# Tuning a nanobody against a bacterial acetyltransferase

The surface this nanobody covered on its target, a bacterial acetyltransferase, had two sides. One was built from helices and a loop, with charged residues beside hydrophobic ones. The other was mostly strands, carrying basic, aliphatic and acidic side chains. CDR1 and CDR2 lay against the helical side, while CDR3 spanned both.

Target sequence: MLLQHFERTTTDRLLLRAVRENDLDAVFALHSDPTTNRFSRHGYMETLDDARRVMGLWLEDWARDGVGYWLVERLEAPGVVVGLGGLRHKELEGQRVLNLAYRFTPETRGSGYATEVSRVALALAARHLPHVPLVAIIHPENAASIRVAERLGMRLDRHITEDDIQNRVYVIG

Starting nanobody: QLQLVESGGGLVQAGGSMRLSCAASRNTEKYFVGWHRQAPGKQRELVAKIFGGSTYYADSVKGRFTISRDNTKNTVYLQMNSLKVEDTAVYYCAAWEFLDPYVYWGQGTQVTVSS

All structures and binding outcomes here were predicted by computer, and none was measured. Numbering runs sequentially along each chain and follows no antibody scheme. Each round made a mutation in the parent, meaning the best nanobody up to that point.

## 1. F98I

Predicted affinity rose with F98I in CDR3, and this variant became the parent. Phe98 had rested against the target's His31, Gly43, Tyr44, Met45, Val54 and Trp58. Isoleucine gave up His31 and Val54 but kept the rest. Meanwhile, binder Leu99 reached target Ala101 and Arg103, and binder His36 gained a hydrogen bond to target His42. A more compact hydrophobic residue may have let the surrounding interface settle closer.

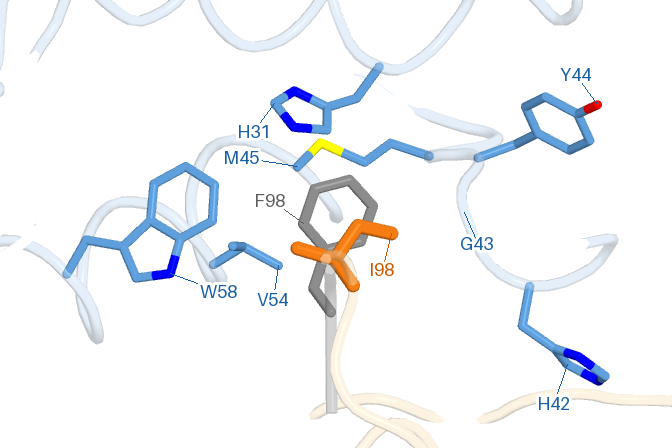
F98I, with the old side chain in gray, the new one in orange, and target residues including His31, Met45 and Trp58 in blue. Each close-up shows one of several predicted models, with close polar atoms joined by dashes; a bond that most other predictions lack is treated as absent in the text.

## 2. E97D

E97D left predicted affinity about level, so the parent was kept. In CDR3, Glu97 had formed salt bridges with Arg88 and Lys90 on a target strand, and the shorter aspartate held only Arg88. Gains nearby, including a hydrogen bond from the backbone of binder Ile98 to target Arg103, may have offset the loss.

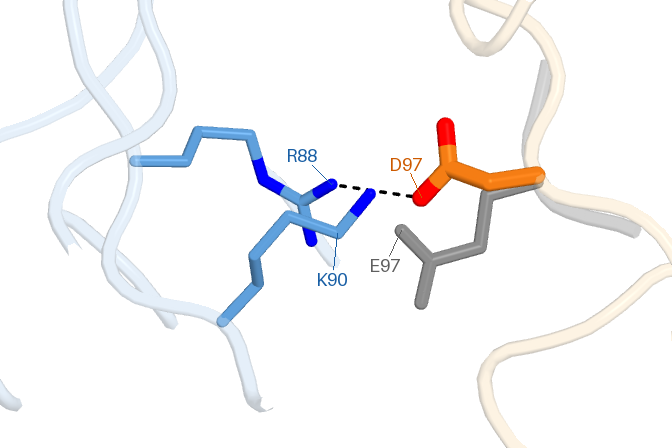
E97D beside target Arg88 and Lys90.

## 3. S54R

With S54R in CDR2, predicted affinity fell sharply. Ser54 had touched target Asp49 and hydrogen-bonded to Asp50. Arginine might seem a natural partner for those acids, but the variant could not be placed reliably on the target, leaving no new contacts to interpret. The site may be too tight for a large side chain, and the target's nearby Arg53 could also repel it.

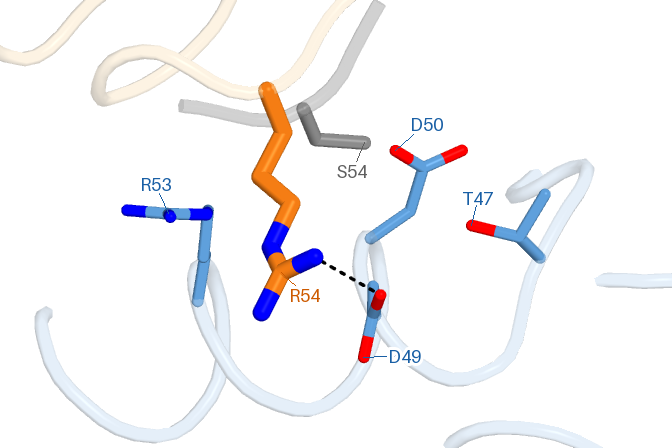
S54R near target Thr47, Asp49, Asp50 and Arg53.

## 4. G52L

The CDR2 mutation G52L raised predicted affinity and was carried forward alongside F98I. Gly52 had only grazed target Arg53. Leucine lay against both Arg53 and Leu57 on the target helix, and its backbone hydrogen-bonded to Arg53. Binder Ser54 also came into contact with that arginine. The long aliphatic stem of an arginine and a neighboring leucine make a hydrophobic ledge, which the new side chain probably covered well.

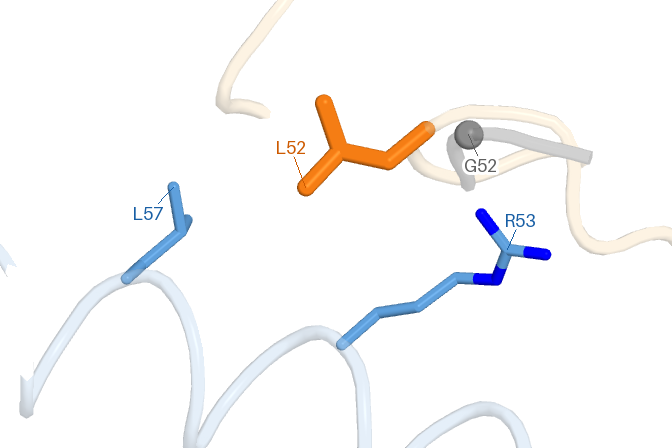
G52L with target Arg53 and Leu57.

## 5. F32M

Predicted affinity fell steeply for F32M, and the parent kept its phenylalanine. This CDR1 ring had sat against Asp50 and Val54 on the target helix, whereas methionine made only glancing contact with target His42 and Val54. Both side chains are hydrophobic, so the broad, rigid shape of the ring was probably what mattered.

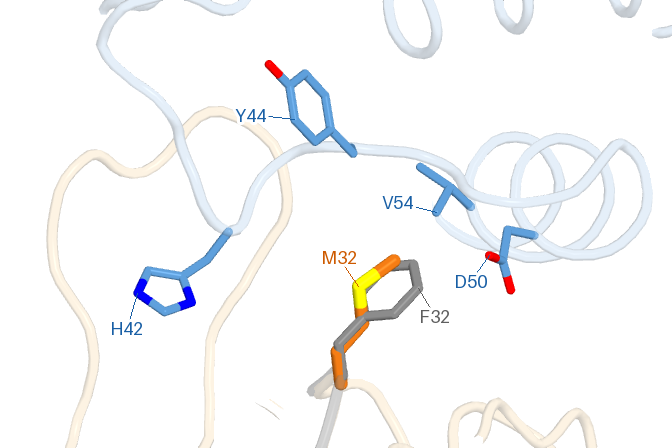
F32M among target His42, Tyr44, Asp50 and Val54.

## 6. L52W

L52W lowered predicted affinity, so Leu52 stayed. Tryptophan still touched target Arg53 but lost leucine's backbone hydrogen bond to it, along with the contact with Leu57. Among other shifts, binder Phe32 left target Asp50, and binder His36 lost its hydrogen bond to target His42. The bulky indole seemingly fitted the ledge less well and nudged the whole binder.

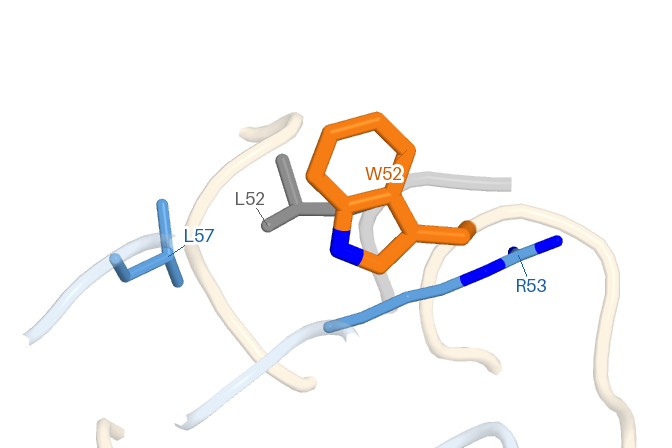
L52W alongside target Arg53 and Leu57.

## 7. I98S

When I98S was tried, predicted affinity fell, and the mutation was dropped. In the parent, Ile98 nestled against target Gly43, Met45 and Trp58, while serine touched only Val54. A new salt bridge between binder Lys30 and target Glu60 did not make up the difference. Together with round 1, this suggested that the pocket preferred a medium-sized hydrophobic group to either a large ring or a small polar one.

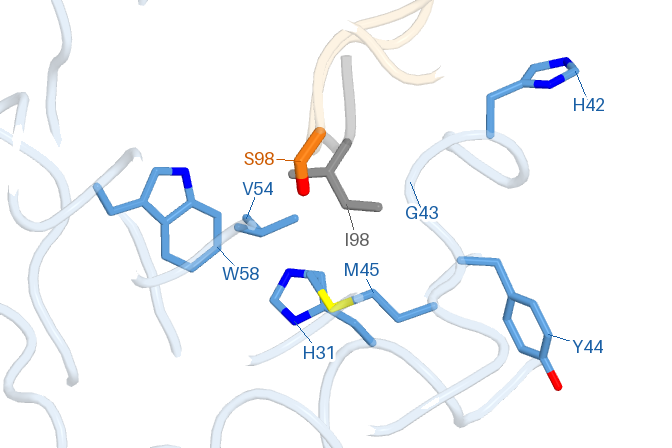
I98S amid target residues including Gly43, Met45, Val54 and Trp58.

## 8. W96L

A large fall in predicted affinity followed W96L, leaving the parent unchanged. Trp96 in CDR3 had pressed against His42 in the target loop and hydrogen-bonded to its backbone. The leucine variant gave no dependable binding geometry. Leucine has neither an aromatic face nor a side-chain hydrogen-bond donor, so the mutation plausibly removed an anchor.

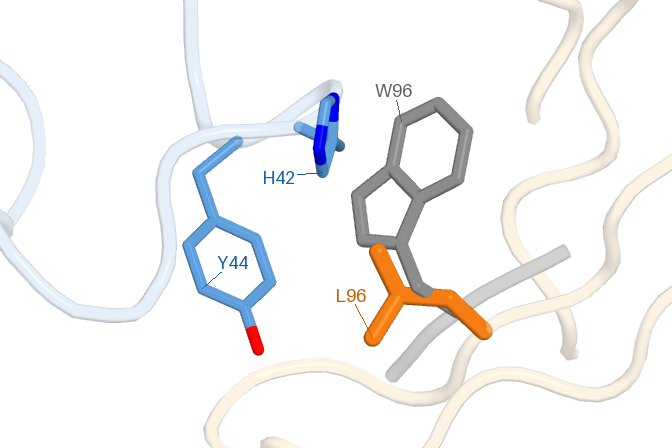
W96L next to target His42 and Tyr44.

## 9. S54Y

S54Y sent predicted affinity far below the parent's. Ser54 had been hydrogen-bonding to target Asp49 and Asp50. Tyrosine touched Asp49 and Arg53 but made none of those bonds, probably because its hydroxyl sits much farther from the backbone. As with arginine, the result pointed to a site suited to a small polar residue, and serine was retained.

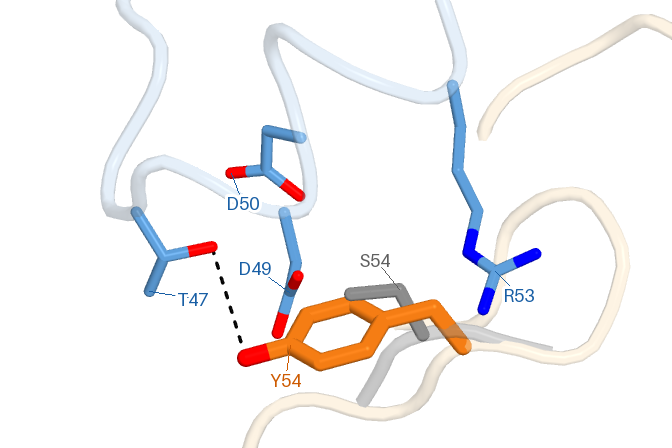
S54Y with target Thr47, Asp49, Asp50 and Arg53.

## 10. Y102L

Y102L in CDR3 brought a rise in predicted affinity and joined F98I and G52L in the parent. Tyr102 had covered Ile137, Ile160 and Glu162 on the target strands, and leucine kept Ile160 and Glu162. Binder Ile98 gained contact with target His31, but backbone hydrogen bonds from binder Asp100 and Val103 were lost. An aliphatic side chain may sit more comfortably against Ile160, though the contacts alone did not explain the gain.

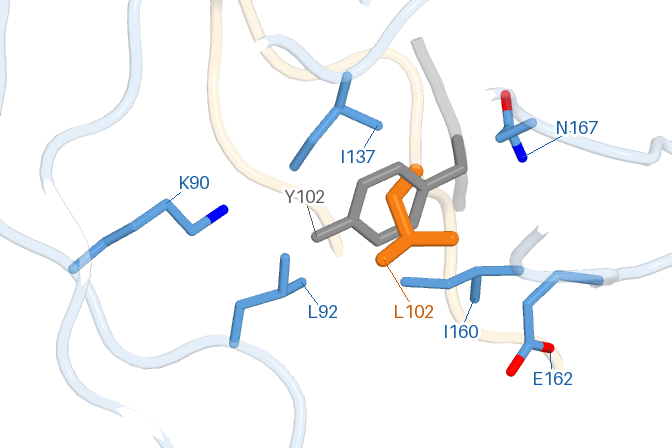
Y102L near target residues including Ile137, Ile160 and Glu162.

## 11. D100N

Predicted affinity hardly moved with D100N, which was not adopted. Asp100 in CDR3 had formed a salt bridge with target Lys90, while asparagine merely brushed Lys90 and Ile137. Binder Glu97 also lost its salt bridge to target Arg88. These ion pairs apparently added little overall, as can happen when the cost of shedding water cancels the attraction.

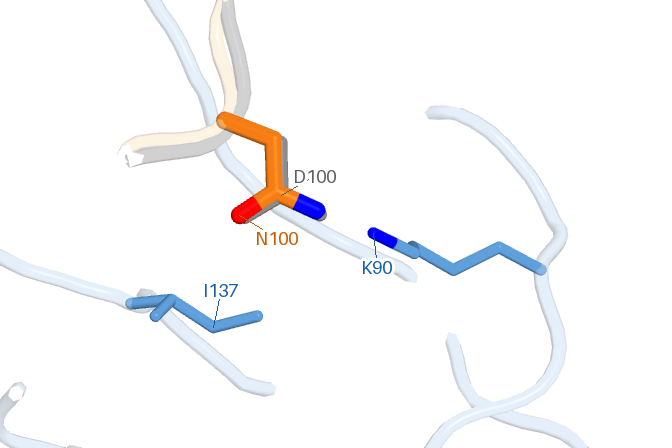
D100N beside target Lys90 and Ile137.

## 12. Y56F

After Y56F in CDR2, predicted affinity was essentially unchanged, and the parent kept tyrosine. Either ring leaned on Glu46 in the target loop. Since the residues differ only by a hydroxyl, that group seemed dispensable here.

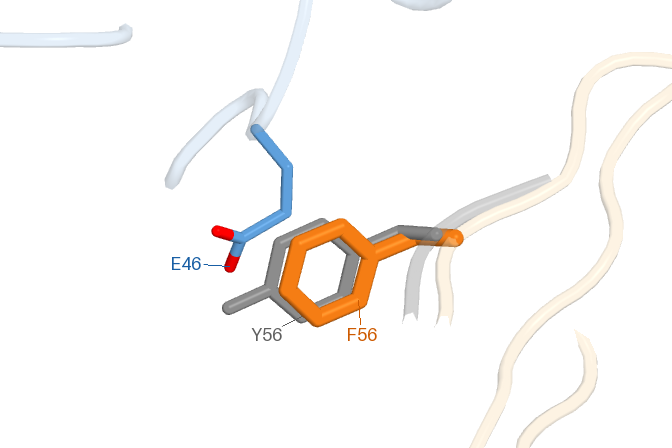
Y56F next to target Glu46.

## 13. A94L

A94L, at the base of CDR3, made predicted affinity fall and was set aside. Ala94 had no consistent contact with the target. Leucine reached target His42, but binder His36 lost its hydrogen bond to that histidine and binder Trp105 no longer touched it. Binder Pro101 also left target His139. The added bulk probably displaced better partners around an already crowded residue.

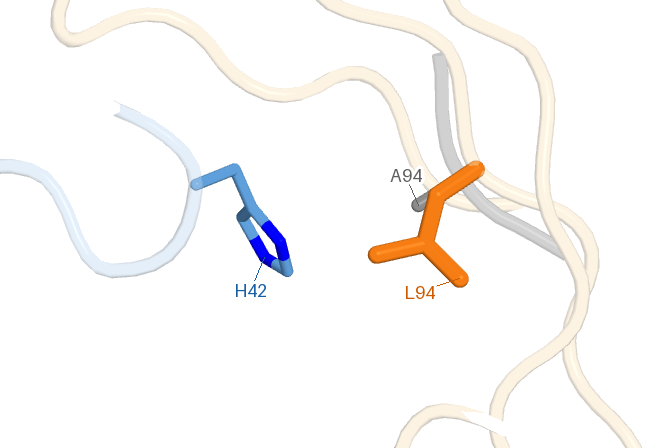
A94L with target His42.

## 14. W96Y

Predicted affinity fell with W96Y, so tryptophan remained. Tyrosine preserved both the packing against target His42 and the hydrogen bond to its backbone, although binder Pro101 lost touch with target His139. The penalty was milder than for leucine, suggesting that an aromatic donor did part of the job and the larger indole did it better.

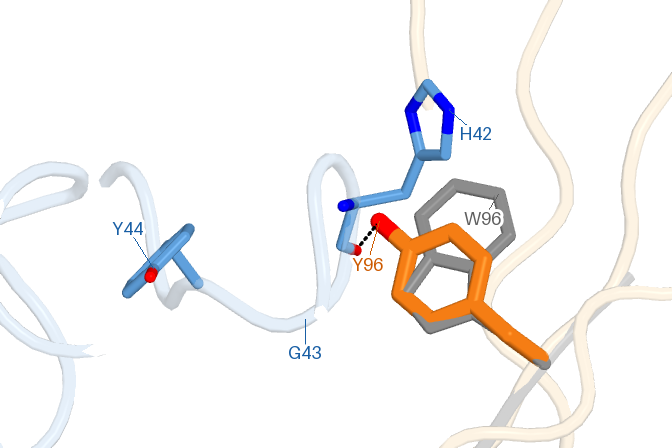
W96Y by target His42, Gly43 and Tyr44.

## 15. L102P

The L102P variant fell below the parent in predicted affinity and was not kept. Like leucine, proline contacted target Ile160 and Glu162, but the adjacent binder Pro101 came away from target Ile138 and His139. Consecutive prolines restrict the backbone, which may have pulled this part of CDR3 out of position.

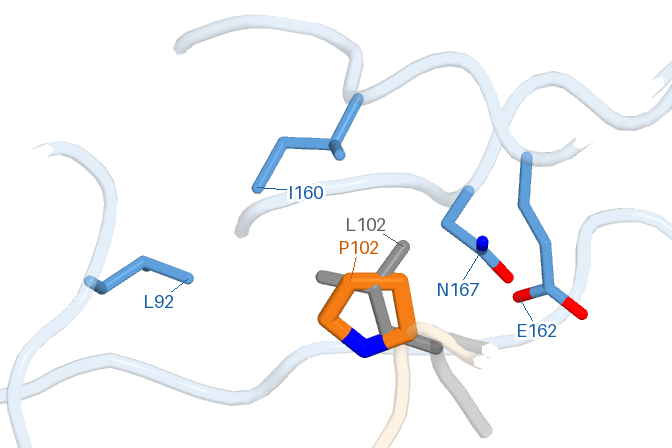
L102P among target Leu92, Ile160, Glu162 and Asn167.

## 16. E97W

E97W produced a fall in predicted affinity, and the parent stood. Glutamate's salt bridges to target Arg88 and Lys90 gave way to tryptophan packing against target Trp58 and Arg88. Aspartate had been tolerated, so an acid seemed to suit this basic patch. However, round 11 lost salt bridges at little cost, so the bulk of the ring may have mattered as much as the missing charge.

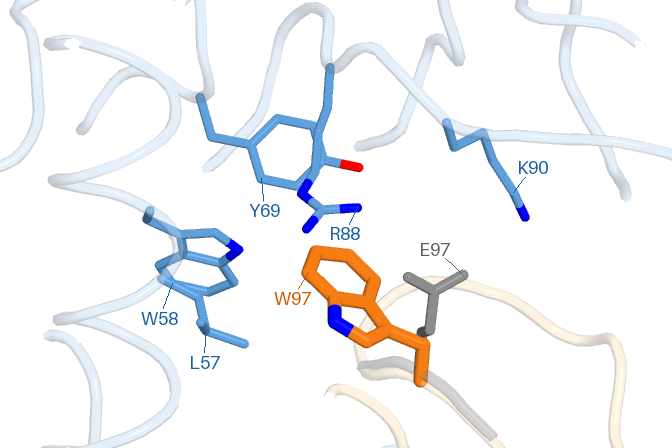
E97W near target residues including Trp58, Arg88 and Lys90.

## The best design and what this target wants

The top-ranked nanobody carried F98I, G52L and Y102L. Its predicted affinity was far above that of the starting design, and its interface was modelled with confidence.

Final sequence: QLQLVESGGGLVQAGGSMRLSCAASRNTEKYFVGWHRQAPGKQRELVAKIFLGSTYYADSVKGRFTISRDNTKNTVYLQMNSLKVEDTAVYYCAAWEILDPLVYWGQGTQVTVSS

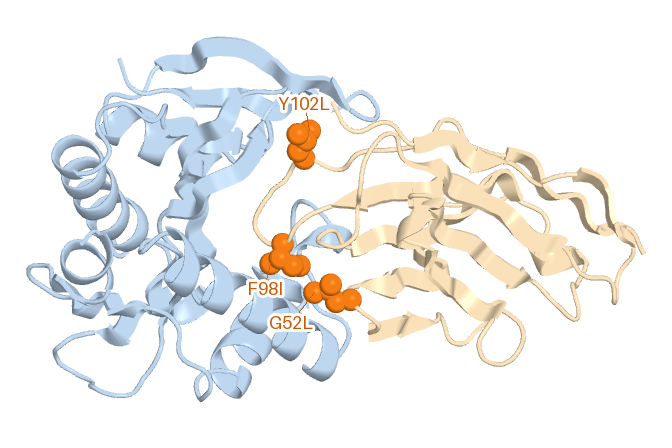
The whole final complex, with the target in pale blue, the binder in pale orange and the side chains that differ from the start as orange spheres.

The predictions favored keeping three binder residues above all: Trp96 as an aromatic hydrogen-bond donor at target His42, Phe32 as a flat ring against target Asp50 and Val54, and Ser54 as a small polar partner for target Asp49 and Asp50. Mutations at these positions gave the largest predicted losses.

Around them, medium-sized aliphatic side chains did best: Leu52 on the target's Arg53 and Leu57, Ile98 by its Met45 and Trp58, and Leu102 on its Ile160 and Glu162. Each outranked the larger aromatic residue compared at that position. There was more freedom at binder position 97, which accepted either acid, at 100, which tolerated asparagine, and at 56, which needed no hydroxyl.

The predictions argued against bulky residues at binder positions 54, 94 and 97, very small ones at 52 and 98, and proline at 102.